Q: How can a small helical protein cover a patch of aromatic and aliphatic side chains while accommodating the lysines among them? That is the problem posed by this site on a bacterial DUF2867 domain-containing protein.

Target: MAFPVKKVCVPINSEVFKILNGSYYSDSYSFCSSKPGRVALQIWIDHASKVPSWVNFLMASRNKIVSVFGLNNIGHLGDLDANKLLCEYQVGDRVGIFTLLFLSDNEIILGDSDKHLDVNVSVHTEVGKPHVVSMSTVVHVHNFLGKLYMLFVKPMHKLIVPSSIKRAEGSDA

Starting minibinder: DDPYEVLRERYRAYRREMRRLRDEYGIAGAFRLSAAQYAEMRAFLEEAERLGLIDPEEMDRFLEELERELEEDDQ

Folding the sequences together gives this model.
């Protein structure tokens, strides 16, 4: 039984909440985990592994355009090390296109930064309600090019994130 | 006559087309536009350059105004 994905506030008790001050943009989407009991990192890996190959192809095309803009090239969201065990991850490791910045059982923070903007993504599970998951995005911009990027990307982000969660949680993940 | 109005209308047209494709074709339409949005962002910047809009503080304020329009459209 699918639980609706809801737009919510960034959880006040989350580590990612601590970096909201001064942010240019933030959102959070809450859902009921289809497999309760997963630690936050496992939830992220399961979601990233379900990114369809045609989406990865589109992301690769975007990287070429982004490099013309002077933004960092990024890899694919589902570009995970299949041989790496969950227990082998530590802060500072790459997880797909992101760097792991915070790691606990009930929250991770992943980040990517360049001269124009910082992106931080969090997976947070509620203490006492481990089936309640929030995926949050927090963006800080450094210049007008970062703002321009956000103006064009934000409409797509608002469509893609809930759809990706529904895809990942609507089957046997 | 206002060169910032040229950019404003370009962005508004982009927003209208994005909403139209979402409404007509659902999320599949939005995915097809993901690569095109970066090309439109590049075109937006090239037009600003062509129009001589190079003052970072003016551009910063202009982009903040457009951001408020985006928030109003989401209401």

A: The site is mostly helical, and the binder meets it with three helices, setting nonpolar groups against the target's Phe144, Leu148, Leu151 and Phe152, and acids against its Lys147, Lys154 and Lys158. Every structure and outcome here is computed, with no assay behind it. Mutations are all in the binder, and each mutant is compared with the working design, the best so far.

Q: What does valine in place of Tyr14 do?

A: Predicted binding is far weaker. In the first helix, Tyr14 lies against the target's Phe152 and hydrogen-bonds to its backbone. Valine has neither ring nor hydroxyl, and no reliable complex emerges.

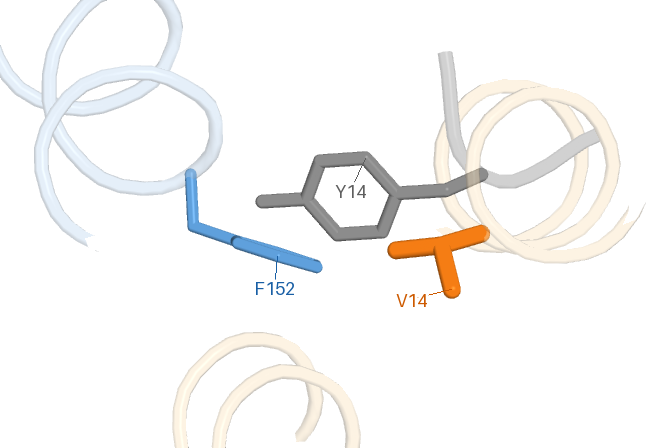
Valine in place of Tyr14 near Phe152, with the old side chain gray, the new one orange and target residues blue. In every panel, a dashed line is a polar contact in that particular model; some don't hold up in repeat predictions, and the text doesn't count them.

Q: And isoleucine in place of Tyr14?

A: It too is predicted to bind much worse, with no dependable pose. Hydrophobicity alone seems insufficient; a branched chain probably cannot replace a flat ring against the target's Phe152.

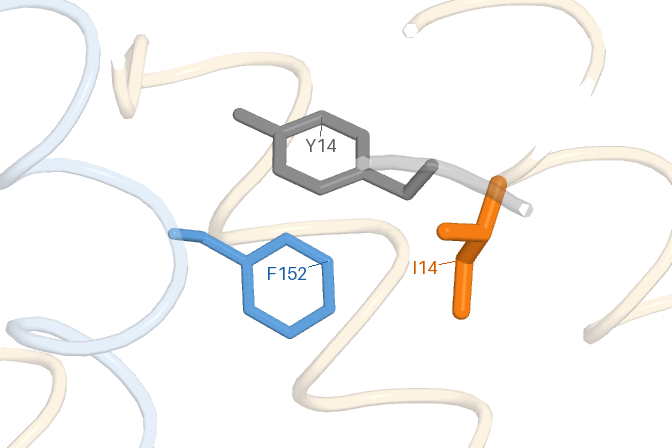
Isoleucine in place of Tyr14, overlaid on the earlier pose near the target's Phe152.

Q: What about serine in place of Tyr14, phenylalanine in place of Ala30 and tyrosine in place of Glu64?

A: The modelled interface deteriorates sharply, leaving the pose uncertain. The ring at 14 goes, Glu64 gives up its salt bridge to the target's Lys147, and bulk arrives where Ala30 only grazes the target's Met156. Any of these could contribute.

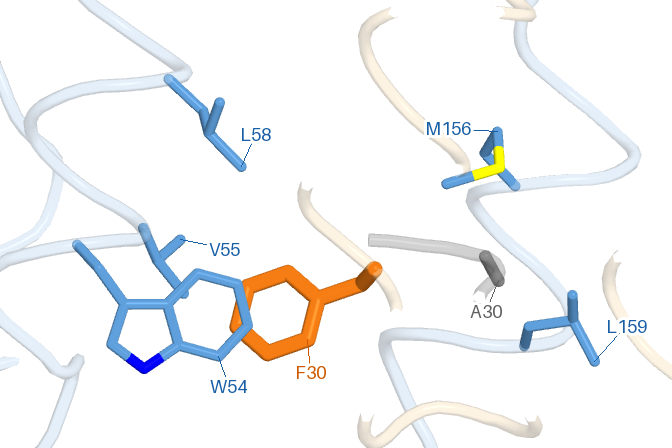
Phenylalanine in place of Ala30, overlaid on the earlier pose near the target's Trp54, Met156 and Leu159.

Q: Methionine in place of Ile27?

A: This is predicted to bind far worse. Ile27, in the second helix, rests on the target's Ser163, while the mutant has no convincing placement. Methionine's flexibility may be costly, but that contact hardly explains so large an effect.

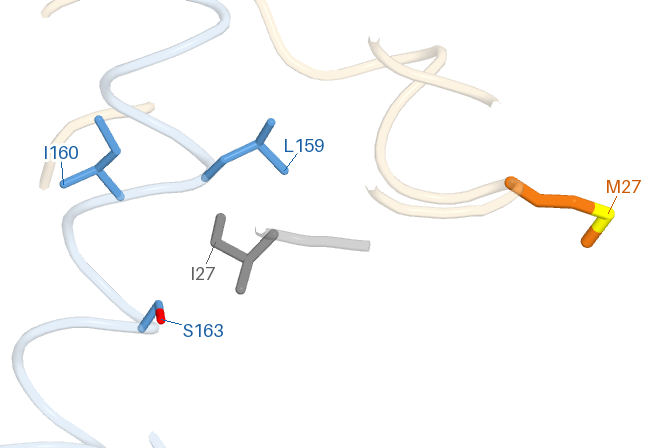
Methionine in place of Ile27, overlaid on the earlier pose near the target's Leu159, Ile160 and Ser163.

Q: How does glutamine in place of Leu63 fare?

A: Predicted binding is much weaker, and the docking becomes unreliable. Leu63, in the third helix, nestles against the target's Phe144 and Leu148, which would presumably leave a polar amide short of hydrogen-bond partners.

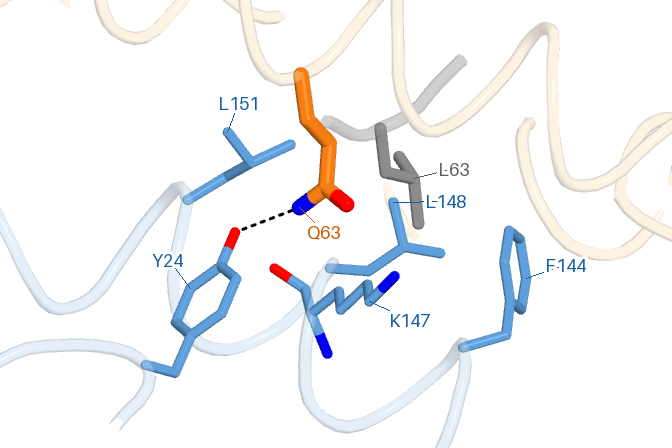
Glutamine in place of Leu63 near the target's Phe144, Leu148 and Leu151.

Q: Aspartate in place of Glu67?

A: The modelled interface improves greatly. Both acids form a salt bridge with the target's Lys154, but aspartate also touches the target's Tyr24. The shorter chain may hold the charge in position with less freedom to move. This mutant becomes the working design.

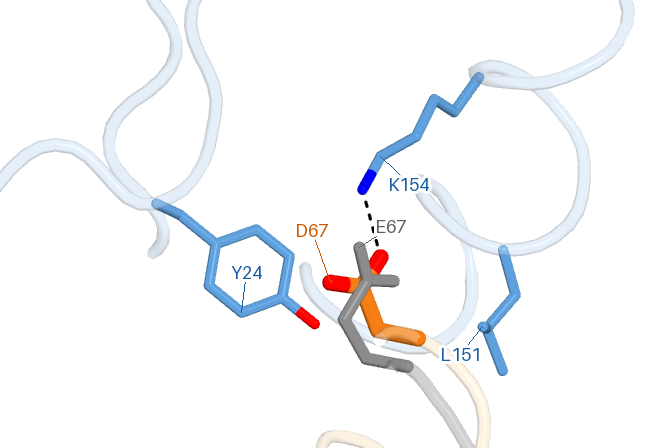
Aspartate in place of Glu67 near the target's Tyr24, Leu151 and Lys154.

Q: What happens with glutamate in place of Gln37?

A: It is predicted to bind much worse, without a trustworthy pose. Gln37, in the second helix, lies on the target's Phe152. Glutamate has nearly the same shape, so the likely cost is burying a charge against that ring.

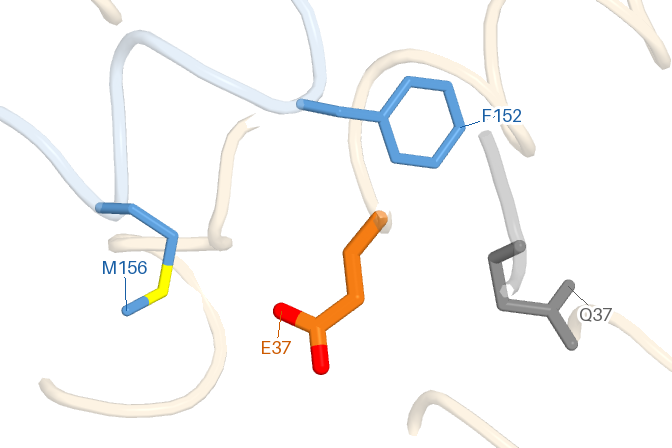
Glutamate in place of Gln37, overlaid on the earlier pose near the target's Phe152 and Met156.

Q: Take phenylalanine in place of Tyr14, leucine in place of Arg22 and leucine in place of Glu46.

A: Predicted binding is far weaker, and the binder shifts. Phe14 still meets the target's Phe152, but the leucines lose the contacts that Arg22 and Glu46 make with the target's Leu159 and Leu145. Long charged side chains can pack through their carbon stems, though the loss cannot be assigned to one mutation.

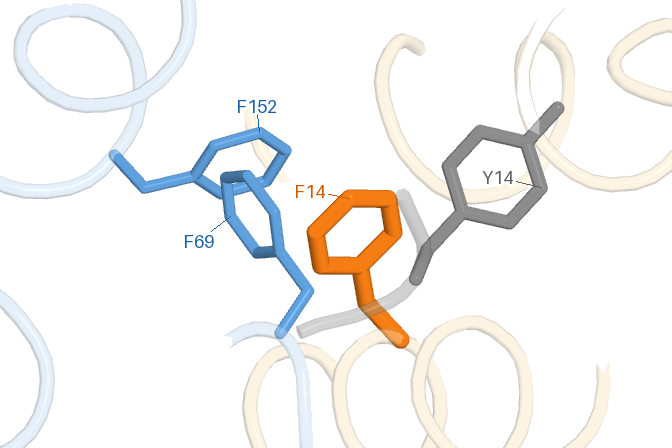
Phenylalanine in place of Tyr14 near the target's Phe69 and Phe152, with the old binder overlaid on the new pose.

Q: And tyrosine in place of Phe31, leucine in place of Ala39 and serine in place of Asp60?

A: This mutant is predicted to bind better. Tyr31 keeps the target's Met156, trades its Leu58 for Phe69 and hydrogen-bonds to its Asn72. Leu39 reaches the target's Ile65, where alanine has no lasting contact. Ser60 touches the target's Lys147 without the former salt bridge, and the binder's Leu45 and Pro56 pick up the target's Phe144. No mutation can be singled out, and all three join Asp67 in the working design.

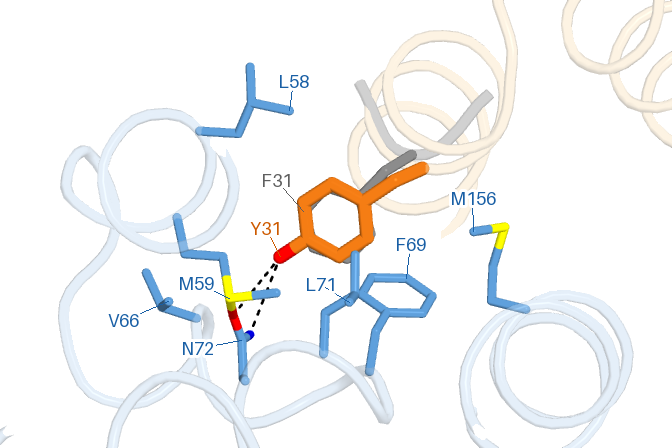
Tyrosine in place of Phe31 near the target's Leu58, Phe69, Asn72 and Met156.

Q: In this background, what does glutamate in place of Gln37 do?

A: Again the modelled interface deteriorates severely, with no reliable pose. Gln37 still rests on the target's Phe152, so the same charge penalty probably applies.

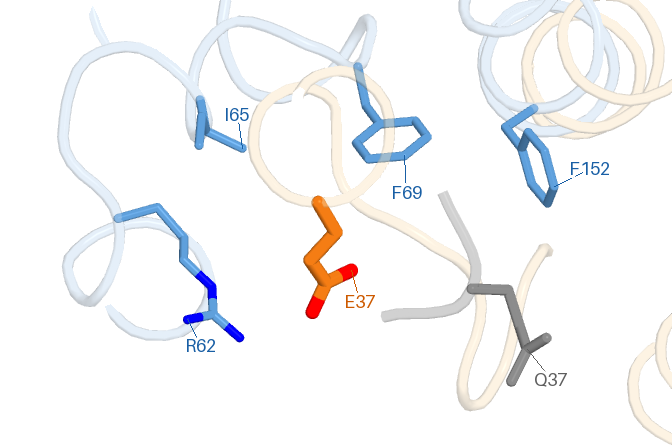
Glutamate in place of Gln37, overlaid on the earlier pose near the target's Arg62, Phe69 and Phe152.

Q: What about glutamate in place of Ala28, isoleucine in place of Leu45 and aspartate in place of Glu64?

A: Predicted binding is about the same. Each keeps its target partners: Trp54 for position 28, Phe144 and Leu148 for 45, and the Lys147 salt bridge for 64. The binder's Glu46 loses the target's Leu145, and its Glu49 and Ile54 lose Phe144, at no evident net cost. The working design stays.

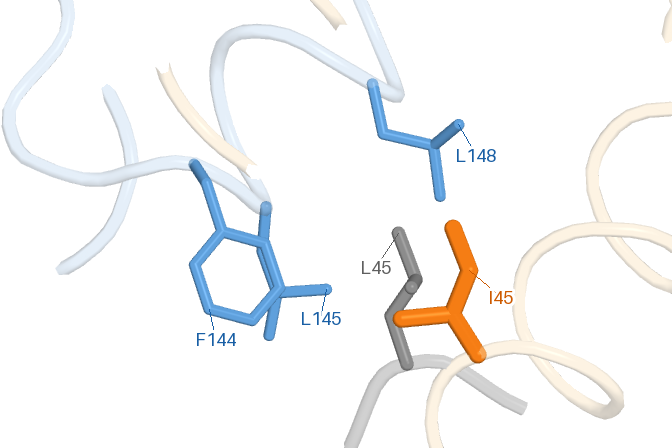
Isoleucine in place of Leu45 near the target's Phe144, Leu145 and Leu148.

Q: And glutamate in place of Ala28 alone?

A: The modelled interface is essentially as good as before. Either residue touches the target's Trp54, perhaps leaving the charge exposed to water. The binder's Tyr31 and Ala35 gain the target's Val55 and Leu58 respectively, to no clear advantage, and the mutation is not kept.

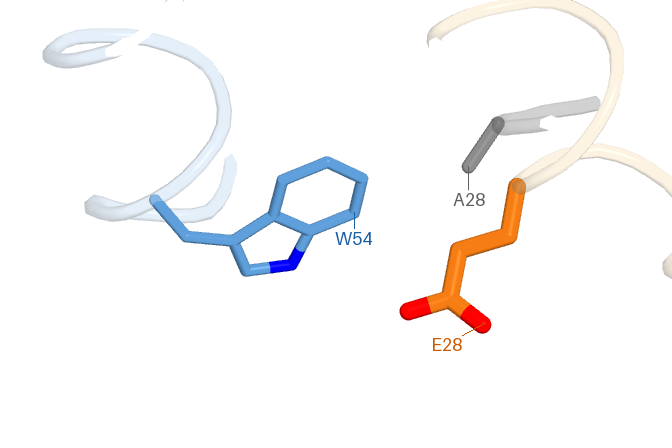
Glutamate in place of Ala28 near the target's Trp54, with the old binder overlaid on the new pose.

Q: Glutamine in place of Leu70?

A: It is predicted to bind far worse, with no settled placement. Leu70, in the third helix, covers the target's Lys154 and Pro155. A lysine stem and a proline ring offer hydrocarbon surfaces, which likely suit leucine better than an amide.

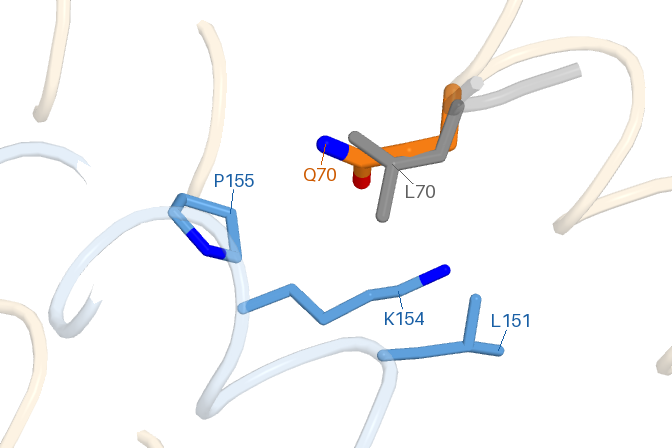
Glutamine in place of Leu70 near the target's Leu151, Lys154 and Pro155.

Q: How about lysine in place of Arg22, tryptophan in place of Tyr31 and arginine in place of Ser60?

A: Predicted binding is weaker. Lys22 retains the target's Leu159, but Trp31 exchanges the target's Phe69 and the Asn72 hydrogen bond for its Trp54 and Leu58. Arg60 only brushes the target's Lys147, possibly repelled by the like charge. The pose moves and other contacts drop away, so the cause remains ambiguous.

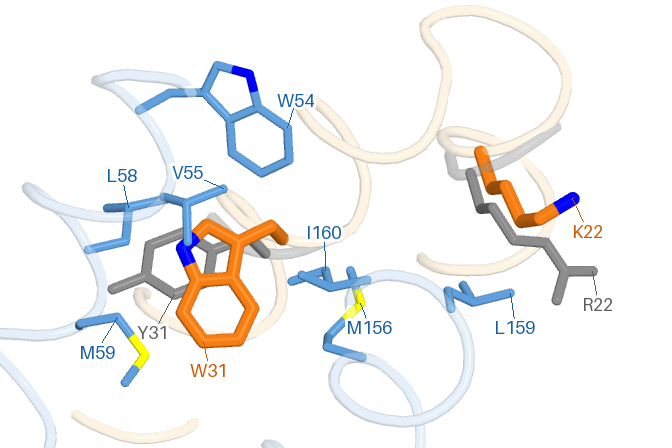
Tryptophan in place of Tyr31 and lysine in place of Arg22 near the target's Trp54, Leu58, Met156 and Leu159.

Q: Tyrosine in place of Arg15, isoleucine in place of Glu46 and methionine in place of Ser60?

A: The modelled interface deteriorates. Positions 15 and 46 keep the target's Pro155 and Leu145, while Met60 adds the target's Asn143 and Phe144 and a backbone hydrogen bond with its Lys147. However, the binder's Ala30, Tyr31 and Ser34 all leave the target's Met156. That may outweigh the gains, even though Ile27 now reaches it.

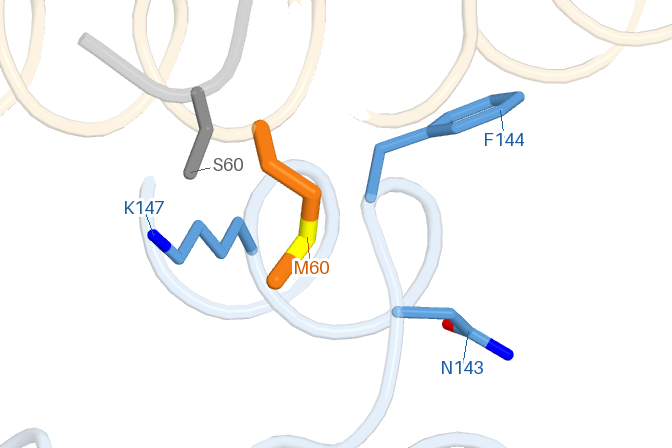
Methionine in place of Ser60 near the target's Asn143, Phe144 and Lys147.

Q: What does glutamate in place of Arg42 do?

A: Predicted binding hardly changes. Arg42 skims the target's Ile65, Leu145 and Leu148, whereas glutamate forms a salt bridge with its Arg62. The binder's Tyr31 loses the target's Met156, which may offset that gain. Arg42 stays.

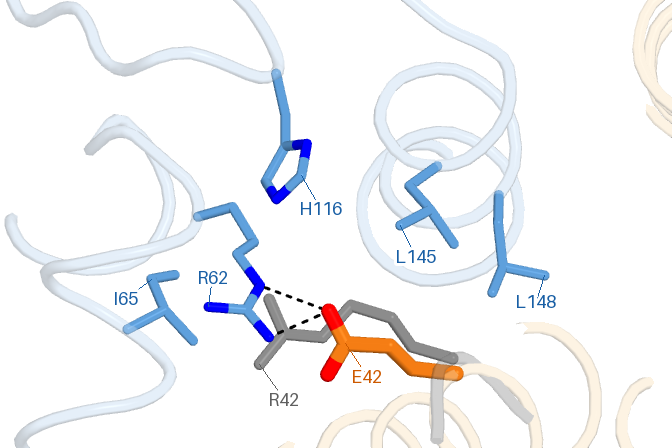
Glutamate in place of Arg42 near the target's Arg62, Ile65, Leu145 and Leu148.

Q: And glutamine in place of Met41, arginine in place of Glu49 and alanine in place of Glu64?

A: This is predicted to bind much worse, with no credible pose. In the working design, Met41 sits on the target's Leu148 and Phe152, Glu49 touches its Phe144, and Glu64 pairs with its Lys147. Added polarity at 41 and the lost salt bridge are plausible causes, but neither is isolated.

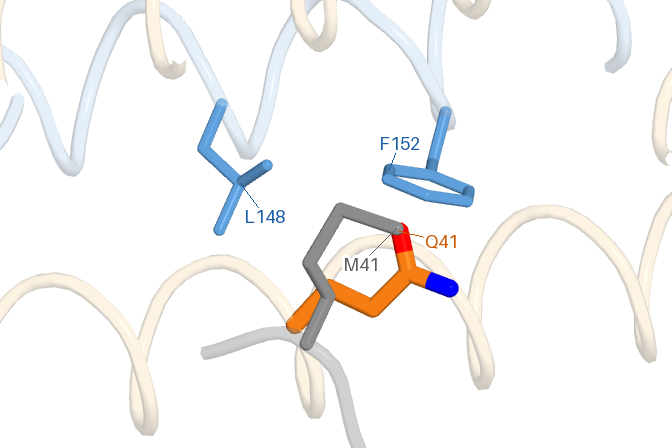
Glutamine in place of Met41, overlaid on the earlier pose near the target's Leu148 and Phe152.

Q: Which design comes out best?

A: The one carrying Tyr31, Leu39, Ser60 and Asp67, which has a confidently modelled interface and is predicted to bind far better than the start.

Final design: DDPYEVLRERYRAYRREMRRLRDEYGIAGAYRLSAAQYLEMRAFLEEAERLGLIDPEEMSRFLEELDRELEEDDQ

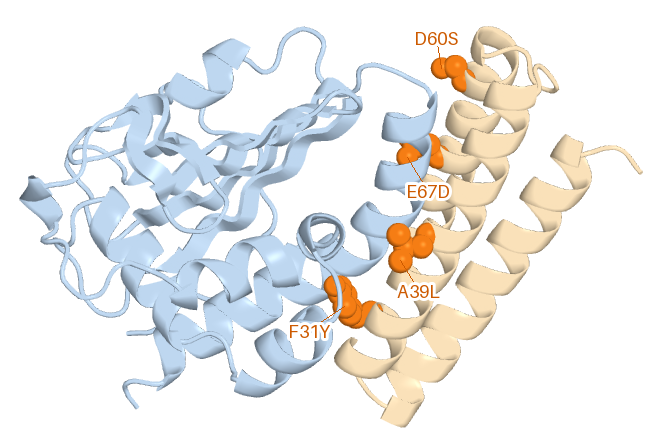
The final complex, with the target pale blue, the binder pale orange and side chains that differ from the start as orange spheres.

Q: What does this target want from a binder?

A: The predictions favor tyrosine at binder position 14 and neutral glutamine at 37 against the target's Phe152, isoleucine at 27, and leucines at 63 and 70 along the stretch from the target's Phe144 to Pro155. Nonpolar residues at 41 and 45 add to that cover. Acids at 64, 67, 71 and 74 meet the target's lysines, with aspartate preferred at 67. Tyr31, Leu39 and Ser60 are favored as a set.

The predictions argue against aliphatic replacements at 14, methionine at 27, a negative charge at 37 and polar amides at 63 or 70. Extra contacts or a new salt bridge do not by themselves strengthen predicted binding, so existing packing is worth preserving.